Substitutions in a minibinder against a four helix bundle protein

The target was a four helix bundle protein from Verrucomicrobiota, possibly a single domain of it. Its site was a largely helical surface, with hydrophobic side chains flanked by polar and charged ones.

Target sequence: MPFSHEKLIVYQKSIHFVGWTKELLDSLPSGSYNIRNQFERASMSIPLNIAEGNGKFSDKDRCRFFQVAHGSALECAACLDVLVAQKYKEADQVKSGKDLLTEIVNLIYGLLKRFDSFLVSEEQNSYGYEEGDYEED

Starting 86-residue minibinder: MLKKRFEELYEKSSPEEQKAIRKIEKKVKEIRRELREEGLPSGLVDIHFRRLALAGLQFLRSGDKKAADIFFKRIPKTIKRFFANN

In silico complex, binder last:
């Protein structure tokens, strides 16, 4: 039986991260529109995909959504680096968010390992330009 | 779907931008090899490269070339940081 996503520590932390990102972004000037939009989409993707994966019947489907959440957490980390590099924020202003993202990434990876993820299989990650997989178009 | 969206935007990029993206992909593949040699998880590296590269391409489409450049150059470090700090 699937377990409630509300009881997952990683879901709780990802919701906390979304709240943290909203406060961070509220102080940004209008010239930061593109990075704001990218970051907001990525941050919301984390808890939404954790919740959706938690509700799936099959381990394959669960892991597919958990992979999206994992990648979205990495995207958030890169967005924070862009905010600092563009001088919208100082490094210490994003540190707690990056620490939280590290915890989230590690917890998502634990979920993937629990469900015998195909993540360790390079063949399951093929997107058509792996060596030997170019029979598409 | 990620592959097709990535390739659509990649094909609209200039030859110079495509070359820069390929250089970053090469660095990411070397990180995957290093992780595998250390017995660390490496299976998500290519998917994460494509997701991050797609995000950088979206900055290019919106005309924010400076953000795109910063984002692309951070991809290898972002991937390495998450896996090396476990």
């Amino acid at each position: 039986m699937p377990f409630s996503h509300e009881k997952l520590i990683v879901y709780q932390k990802s919701i906390h991260f979304v709240g943290w990102t909203k406060e961070l972004l509220d102080s940004l000037p209008s010239g930061s529109y593109n990075i704001r939009n990218q970051f907001e989409r990525a941050s919301m993707s984390i808890p939404l995909n954790i919740a959706e994966g938690n509700g799936k019947f099959s381990d394959k489907d669960r892991c597919r959504f958990f992979q999206v959440a994992h990648g979205s957490a990495l995207e958030c980390a890169a967005c924070l680096d862009v905010l600092v590099a563009q001088k919208y924020k100082e490094a210490d202003q994003v540190k707690s968010g990056k620490d939280l993202l590290t915890e989230i990434v590690n917890l998502i990876y634990g979920l993937l390992k629990r469900f015998d993820s195909f993540l360790v299989s390079e063949e399951q990650n093929s997107y058509g330009y792996e060596e030997g997989d170019y029979e598409e178009d | 779907m990620l592959k097709k969206r990535f390739e659509e935007l990649y094909e609209k990029s200039s030859p110079e931008e495509q070359k820069a993206i390929r250089k970053i992909e090469k660095k990411v593949k070397e990180i995957r090899r290093e992780l595998r040699e250390e017995g660390l998880p490496s299976g998500l590296v290519d998917i994460h490269f494509r997701r991050l590269a797609l995000a950088g391409l979206q900055f290019l489409r919106s005309g924010d070339k400076k953000a795109a450049d910063i984002f692309f150059k951070r991809i290898p470090k972002t991937i390495k940081r998450f896996f090396a700090n476990n």

The binder initially laid helices 3 and 4 across the target's His70, Leu74, Glu75 and Val82, while Arg32 and Arg36 of its helix 2 formed salt bridges with target Glu122. Each variant was made from, and compared with, the best design so far, called the incumbent. All structures and changes in binding were computed, not measured.

E25L+K29E+L44A was a predicted loss for binding. Binder Leu44, in helix 3, had rested against target Gln67 and Leu119, whereas the two helix 2 positions had no lasting contacts. Shortening the leucine may have removed useful packing, but the variant could not be placed reliably on the target.

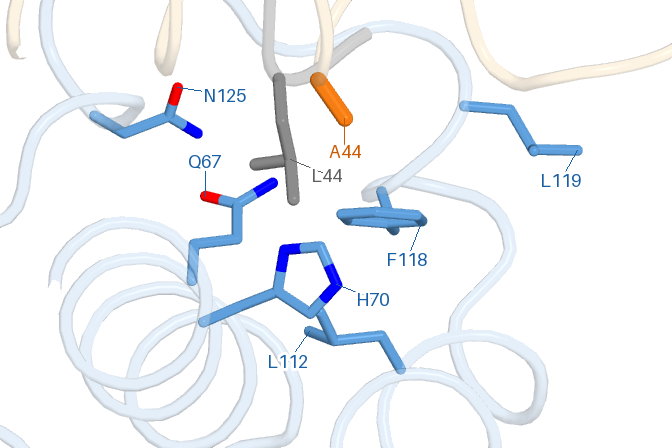
L44A near target Gln67, His70 and Leu119, with the old side chain gray, the new one orange and target residues blue. Here and below, any dashes link polar atoms that lie close in one sampled model; the text follows the consensus of the predictions, so the two can differ.

F82I improved modelled target engagement and became the incumbent. In binder helix 4, Phe82 had touched target Leu74, Ala77 and Val105; isoleucine kept Leu74 and exchanged the others for His70 and Tyr109. The binder shifted, bringing its Leu44 against target Tyr109 and its Phe71 against target Glu75. The smaller, branched side chain perhaps let this design settle more comfortably.

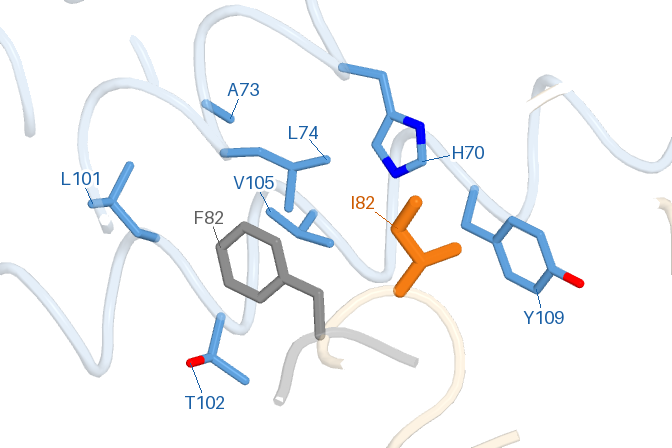
F82I among target His70, Leu74, Val105 and Tyr109.

Y10L+Q18R seemed to help predicted binding and was carried forward. These positions, in binder helices 1 and 2, had no stable target contact before or after. The pose moved and binder His48 left target Gly71, but the contacts did not explain the gain.

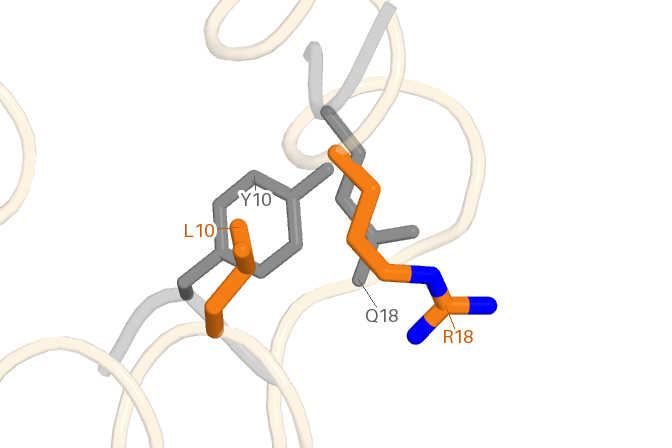
Y10L+Q18R, with no target residue near enough to draw.

L44M+F71N+F83R was expected to weaken binding greatly. Binder Leu44 had lain against target Gln67 and Tyr109, binder Phe71 against target Glu75, Ala78 and Val82, and binder Phe83 against target Tyr109. No dependable pose emerged afterward. Replacing two helix 4 rings with polar or charged groups plausibly cost hydrophobic packing, though the individual effects were inseparable.

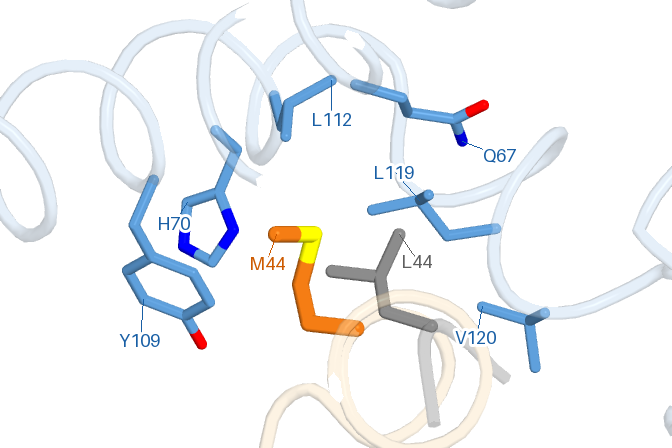
L44M beside target Gln67, Tyr109 and Leu119.

H48S+I82F+A84G was a computed gain for binding and became the incumbent. In binder helix 3, His48 had hydrogen bonded to target His70 and pressed against it and Leu74; serine only grazed them. As the pose shifted, the binder's restored Phe82 met target Leu74, Ala77, Leu101, Thr102 and Val105, and its Phe83 regained target His70. Binder loop position 84 stayed out of contact. A smaller residue at 48 may have let the Phe82 ring seat more fully, although no substitution was tested alone here.

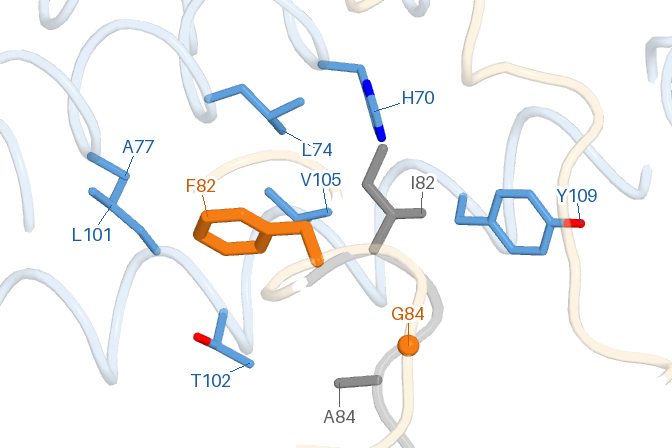
I82F+A84G with target Leu74, Ala77, Leu101, Thr102 and Val105.

R18Q+S48H+G84A sharply reduced predicted engagement relative to the incumbent. Binder His48 recovered its hydrogen bond to target His70, yet the pose moved, separating binder Leu44 from target His70 and Tyr109, and binder Phe82 from target Leu101. With three reversions together the cause remained uncertain, but an added hydrogen bond evidently did not guarantee a better design.

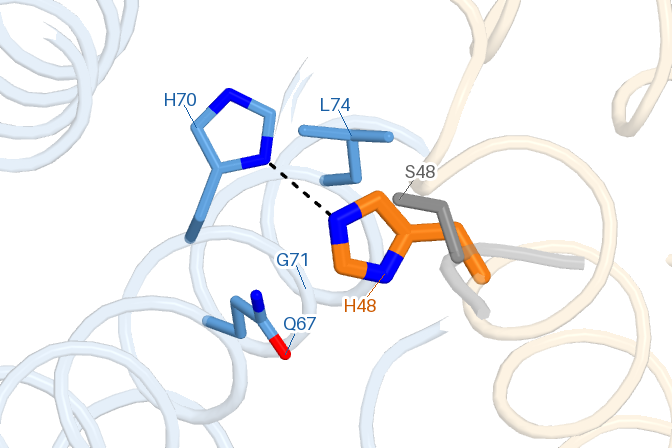
S48H facing target Gln67, His70, Gly71 and Leu74.

F82L appeared to hurt modelled binding badly. The binder's leucine still met target Leu74, Thr102 and Val105, but lost Ala77 and Leu101. Although also hydrophobic, it probably could not cover this patch as a broad, flat ring did.

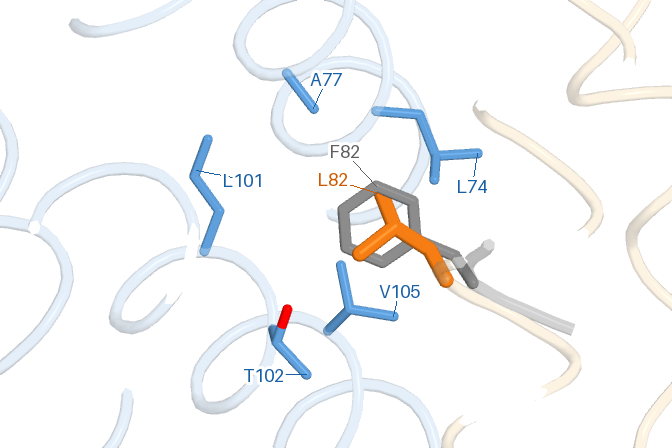
F82L among target Leu74, Ala77, Leu101, Thr102 and Val105.

R32E was expected to weaken binding. Arg32, in binder helix 2, no longer had a steady partner in the incumbent, and glutamate found none. Binder Leu44 also lost target Tyr109. Because charges act without touching, repulsion from nearby target Glu122 and Glu130 was a possible explanation.

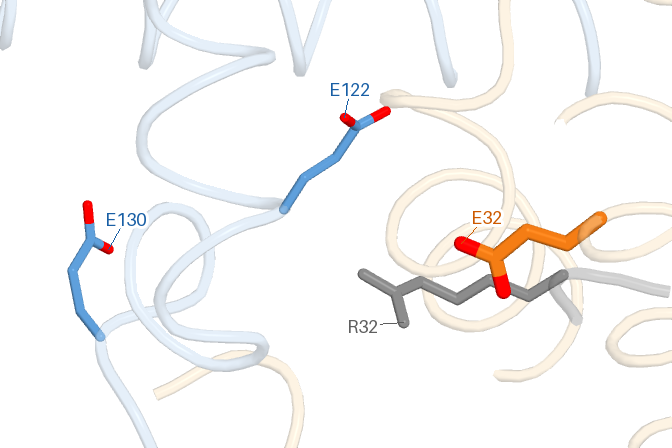
R32E with target Glu122 and Glu130.

R36H+R51N amounted to a loss for predicted binding. In binder helix 2, histidine gave up Arg36's faint contact with target Glu122. In helix 3, Arg51 had leaned on target Val68, whereas asparagine met target Gly71. Losing either reach or positive charge near an acidic surface could have mattered.

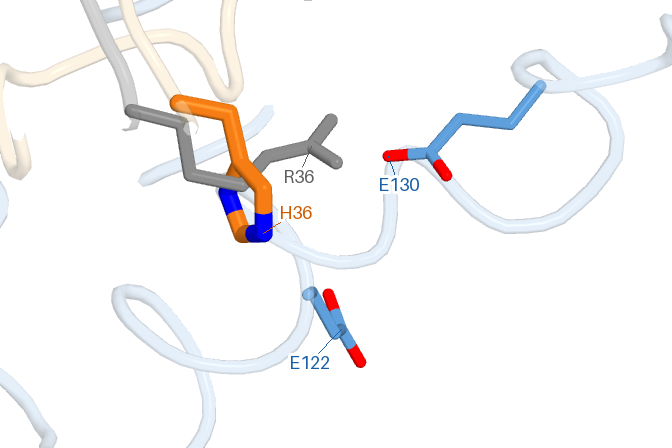
R36H near target Glu122 and Glu130.

K29R left computed engagement comparable to the incumbent's and was not kept. Neither side chain at this helix 2 position held a target contact, and the charge was unchanged. Binder Leu44 traded target Tyr109 for Val120, and binder Arg36 moved against target Glu122, suggesting that some contacts could rearrange at little net cost.

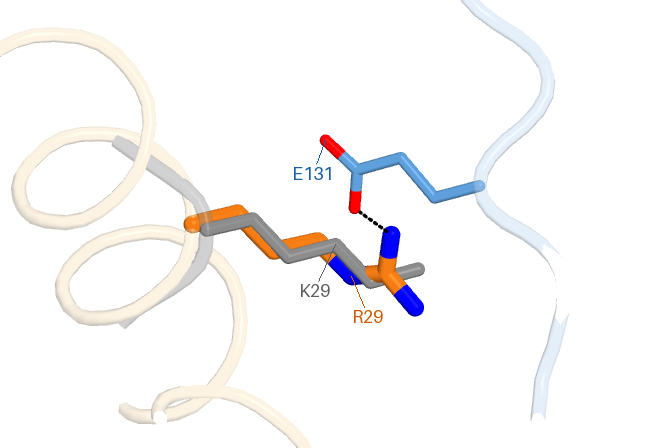
K29R with target Glu131.

S48V+D64Y seemed to hurt predicted binding severely. Binder Ser48 had brushed target His70 and Leu74, and Asp64, in a binder loop, had touched target Asn34. Both replacements were bulkier and might have crowded the interface, but without a trustworthy pose their contacts were unknown.

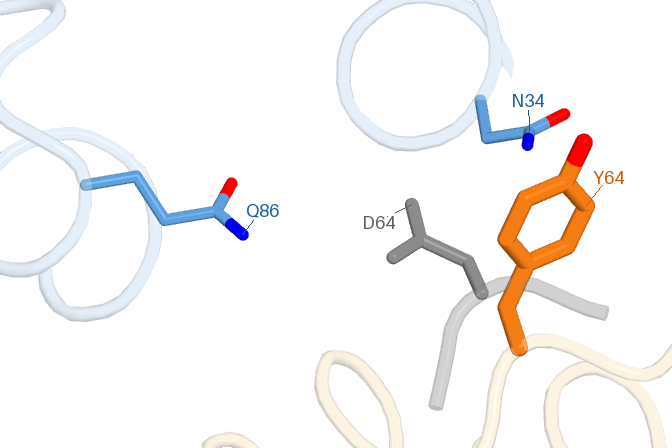
D64Y near target Asn34 and Gln86, with the variant laid onto the earlier design's pose.

P41G+F59Y was expected to weaken binding. Pro41, in a binder loop, had sat against target Tyr109, which glycine scarcely reached. In binder helix 3, tyrosine kept Phe59's contacts with target Ile35 and Gln38. The pose shifted and binder Phe82 lost target Leu101. A more flexible loop or the added hydroxyl could have been responsible.

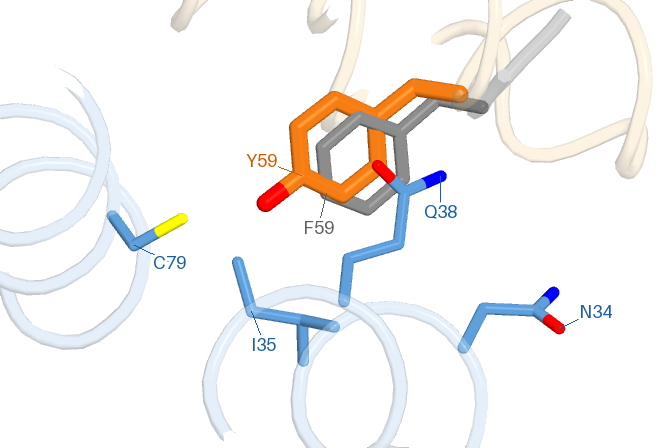
F59Y beside target Asn34, Ile35, Gln38 and Cys79.

R36I+A55V+F71A was a large computed loss for binding. Binder Ala71 retained only a glancing contact with target Val82, giving up Glu75 and Ala78. In binder helix 3, Val55 touched target Gln38 and Glu75 but lacked Ala55's backbone hydrogen bond to Gln38, while binder Ile36 had no lasting partner. Removing a ring and adding bulk nearby may have unsettled the fit.

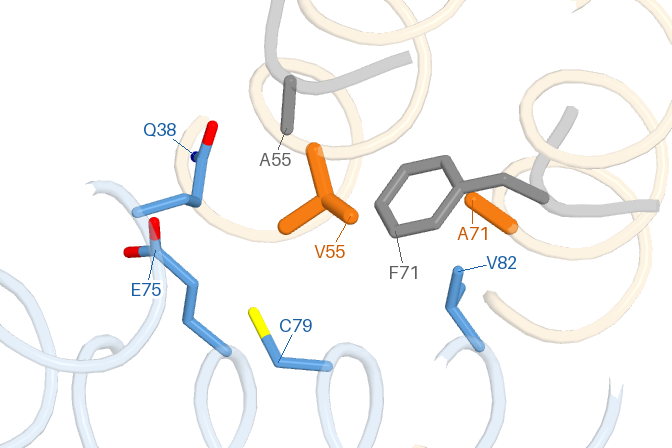
A55V+F71A with target Gln38, Glu75 and Val82, the old binder laid onto the new pose.

K4A+F71Y greatly reduced modelled engagement. Position 4, in binder helix 1, had no steady contact either way. Binder Tyr71 kept target Ala78 and Val82 but lost Glu75. Its hydroxyl may have been poorly accommodated, though removal of the lysine's charge could also have contributed.

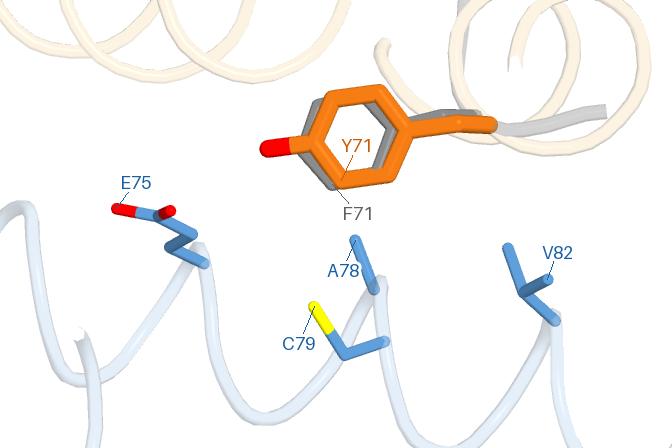
F71Y facing target Glu75, Ala78, Cys79 and Val82.

F71L appeared to hurt predicted binding. Leucine kept target Ala78 but reached neither Glu75 nor Val82, and in the shifted pose binder Leu52 lost target Glu75 and binder Phe82 lost target Leu101. This lone substitution suggested that the ring's span helped position the wider interface.

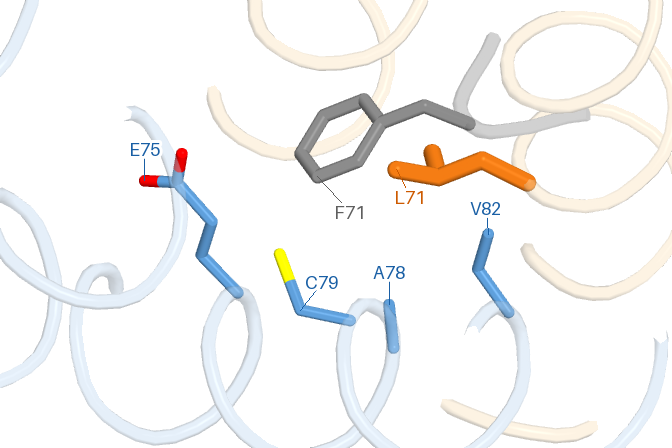
F71L beside target Glu75, Ala78, Cys79 and Val82.

K29L+R51K+K66R was expected to weaken binding substantially. Binder Lys51 left target Val68 for Gly71 and Ser72, gaining a hydrogen bond to Ser72 and a salt bridge with target Glu75. Binder position 29 remained out of contact, and position 66, in helix 4, still only skimmed the target. The contacts did not readily explain the drop, although new polar pairs do not always repay the cost of shedding water.

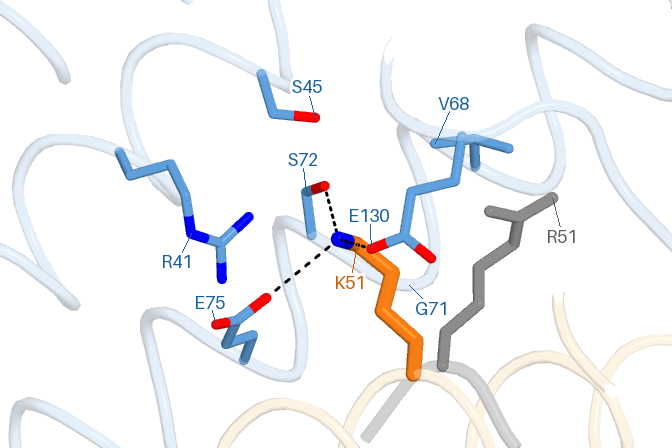
R51K among target Val68, Gly71, Ser72 and Glu75.

F82V was a heavy loss for predicted binding. The binder's valine held target Leu74 and Val105 but lost Ala77, Leu101 and Thr102. Like leucine, it was probably too small for the patch as the incumbent approached it. Isoleucine's earlier gain had come in a different background, which still carried His48.

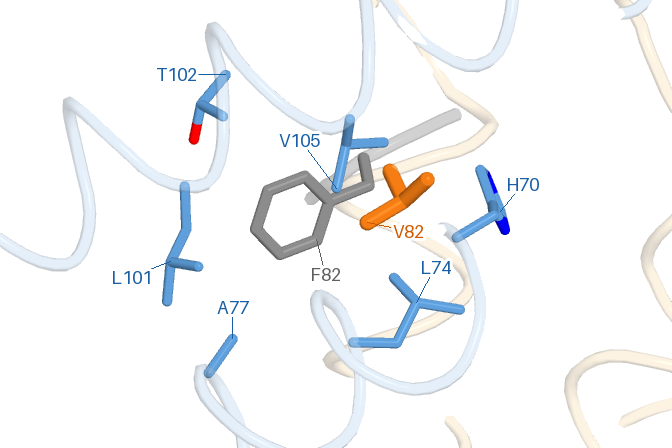
F82V with target Leu74, Ala77, Leu101, Thr102 and Val105.

The best design overall was the incumbent established by H48S+I82F+A84G. Since position 82 had returned to phenylalanine, it differed from the start by Y10L+Q18R+H48S+A84G. It was predicted to bind far better than the starting design, with a confidently modelled interface.

Final sequence: MLKKRFEELLEKSSPEERKAIRKIEKKVKEIRRELREEGLPSGLVDISFRRLALAGLQFLRSGDKKAADIFFKRIPKTIKRFFGNN

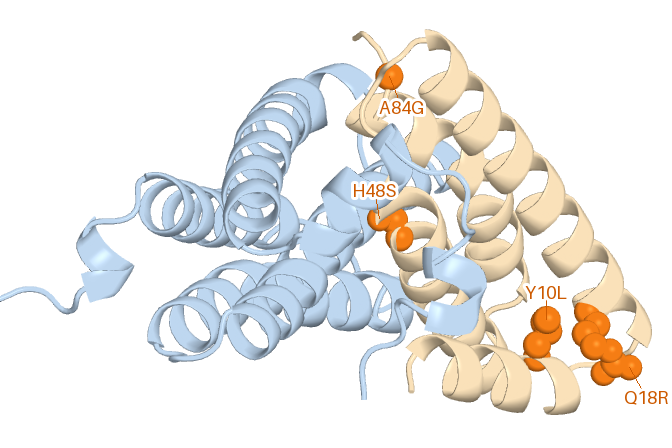
The final complex, with the target pale blue, the binder pale orange and side chains that differ from the start as orange spheres.

The predictions favored a binder that gripped this target through helices 3 and 4, with two phenylalanines as anchors. Binder Phe82 covered the target patch around Leu74, Ala77, Leu101 and Val105, and binder Phe71 spanned target Glu75, Ala78 and Val82. Around them lay the binder's nonpolar Pro41, Leu44, Leu52, Phe59 and Phe83, while its Arg74 and Arg81 formed salt bridges with target Asp81 and Asp99, respectively; none of these was varied alone. Small side chains at binder positions 48 and 55 and arginine at 51 also seemed preferable, on the evidence of combined substitutions only.

In the final background, the predictions argued against smaller aliphatic residues at binder positions 71 and 82, and against a negative charge at 32, near the target's glutamates. More tentatively, they disfavored polar groups at 71, and trading established packing for extra hydrogen bonds or salt bridges.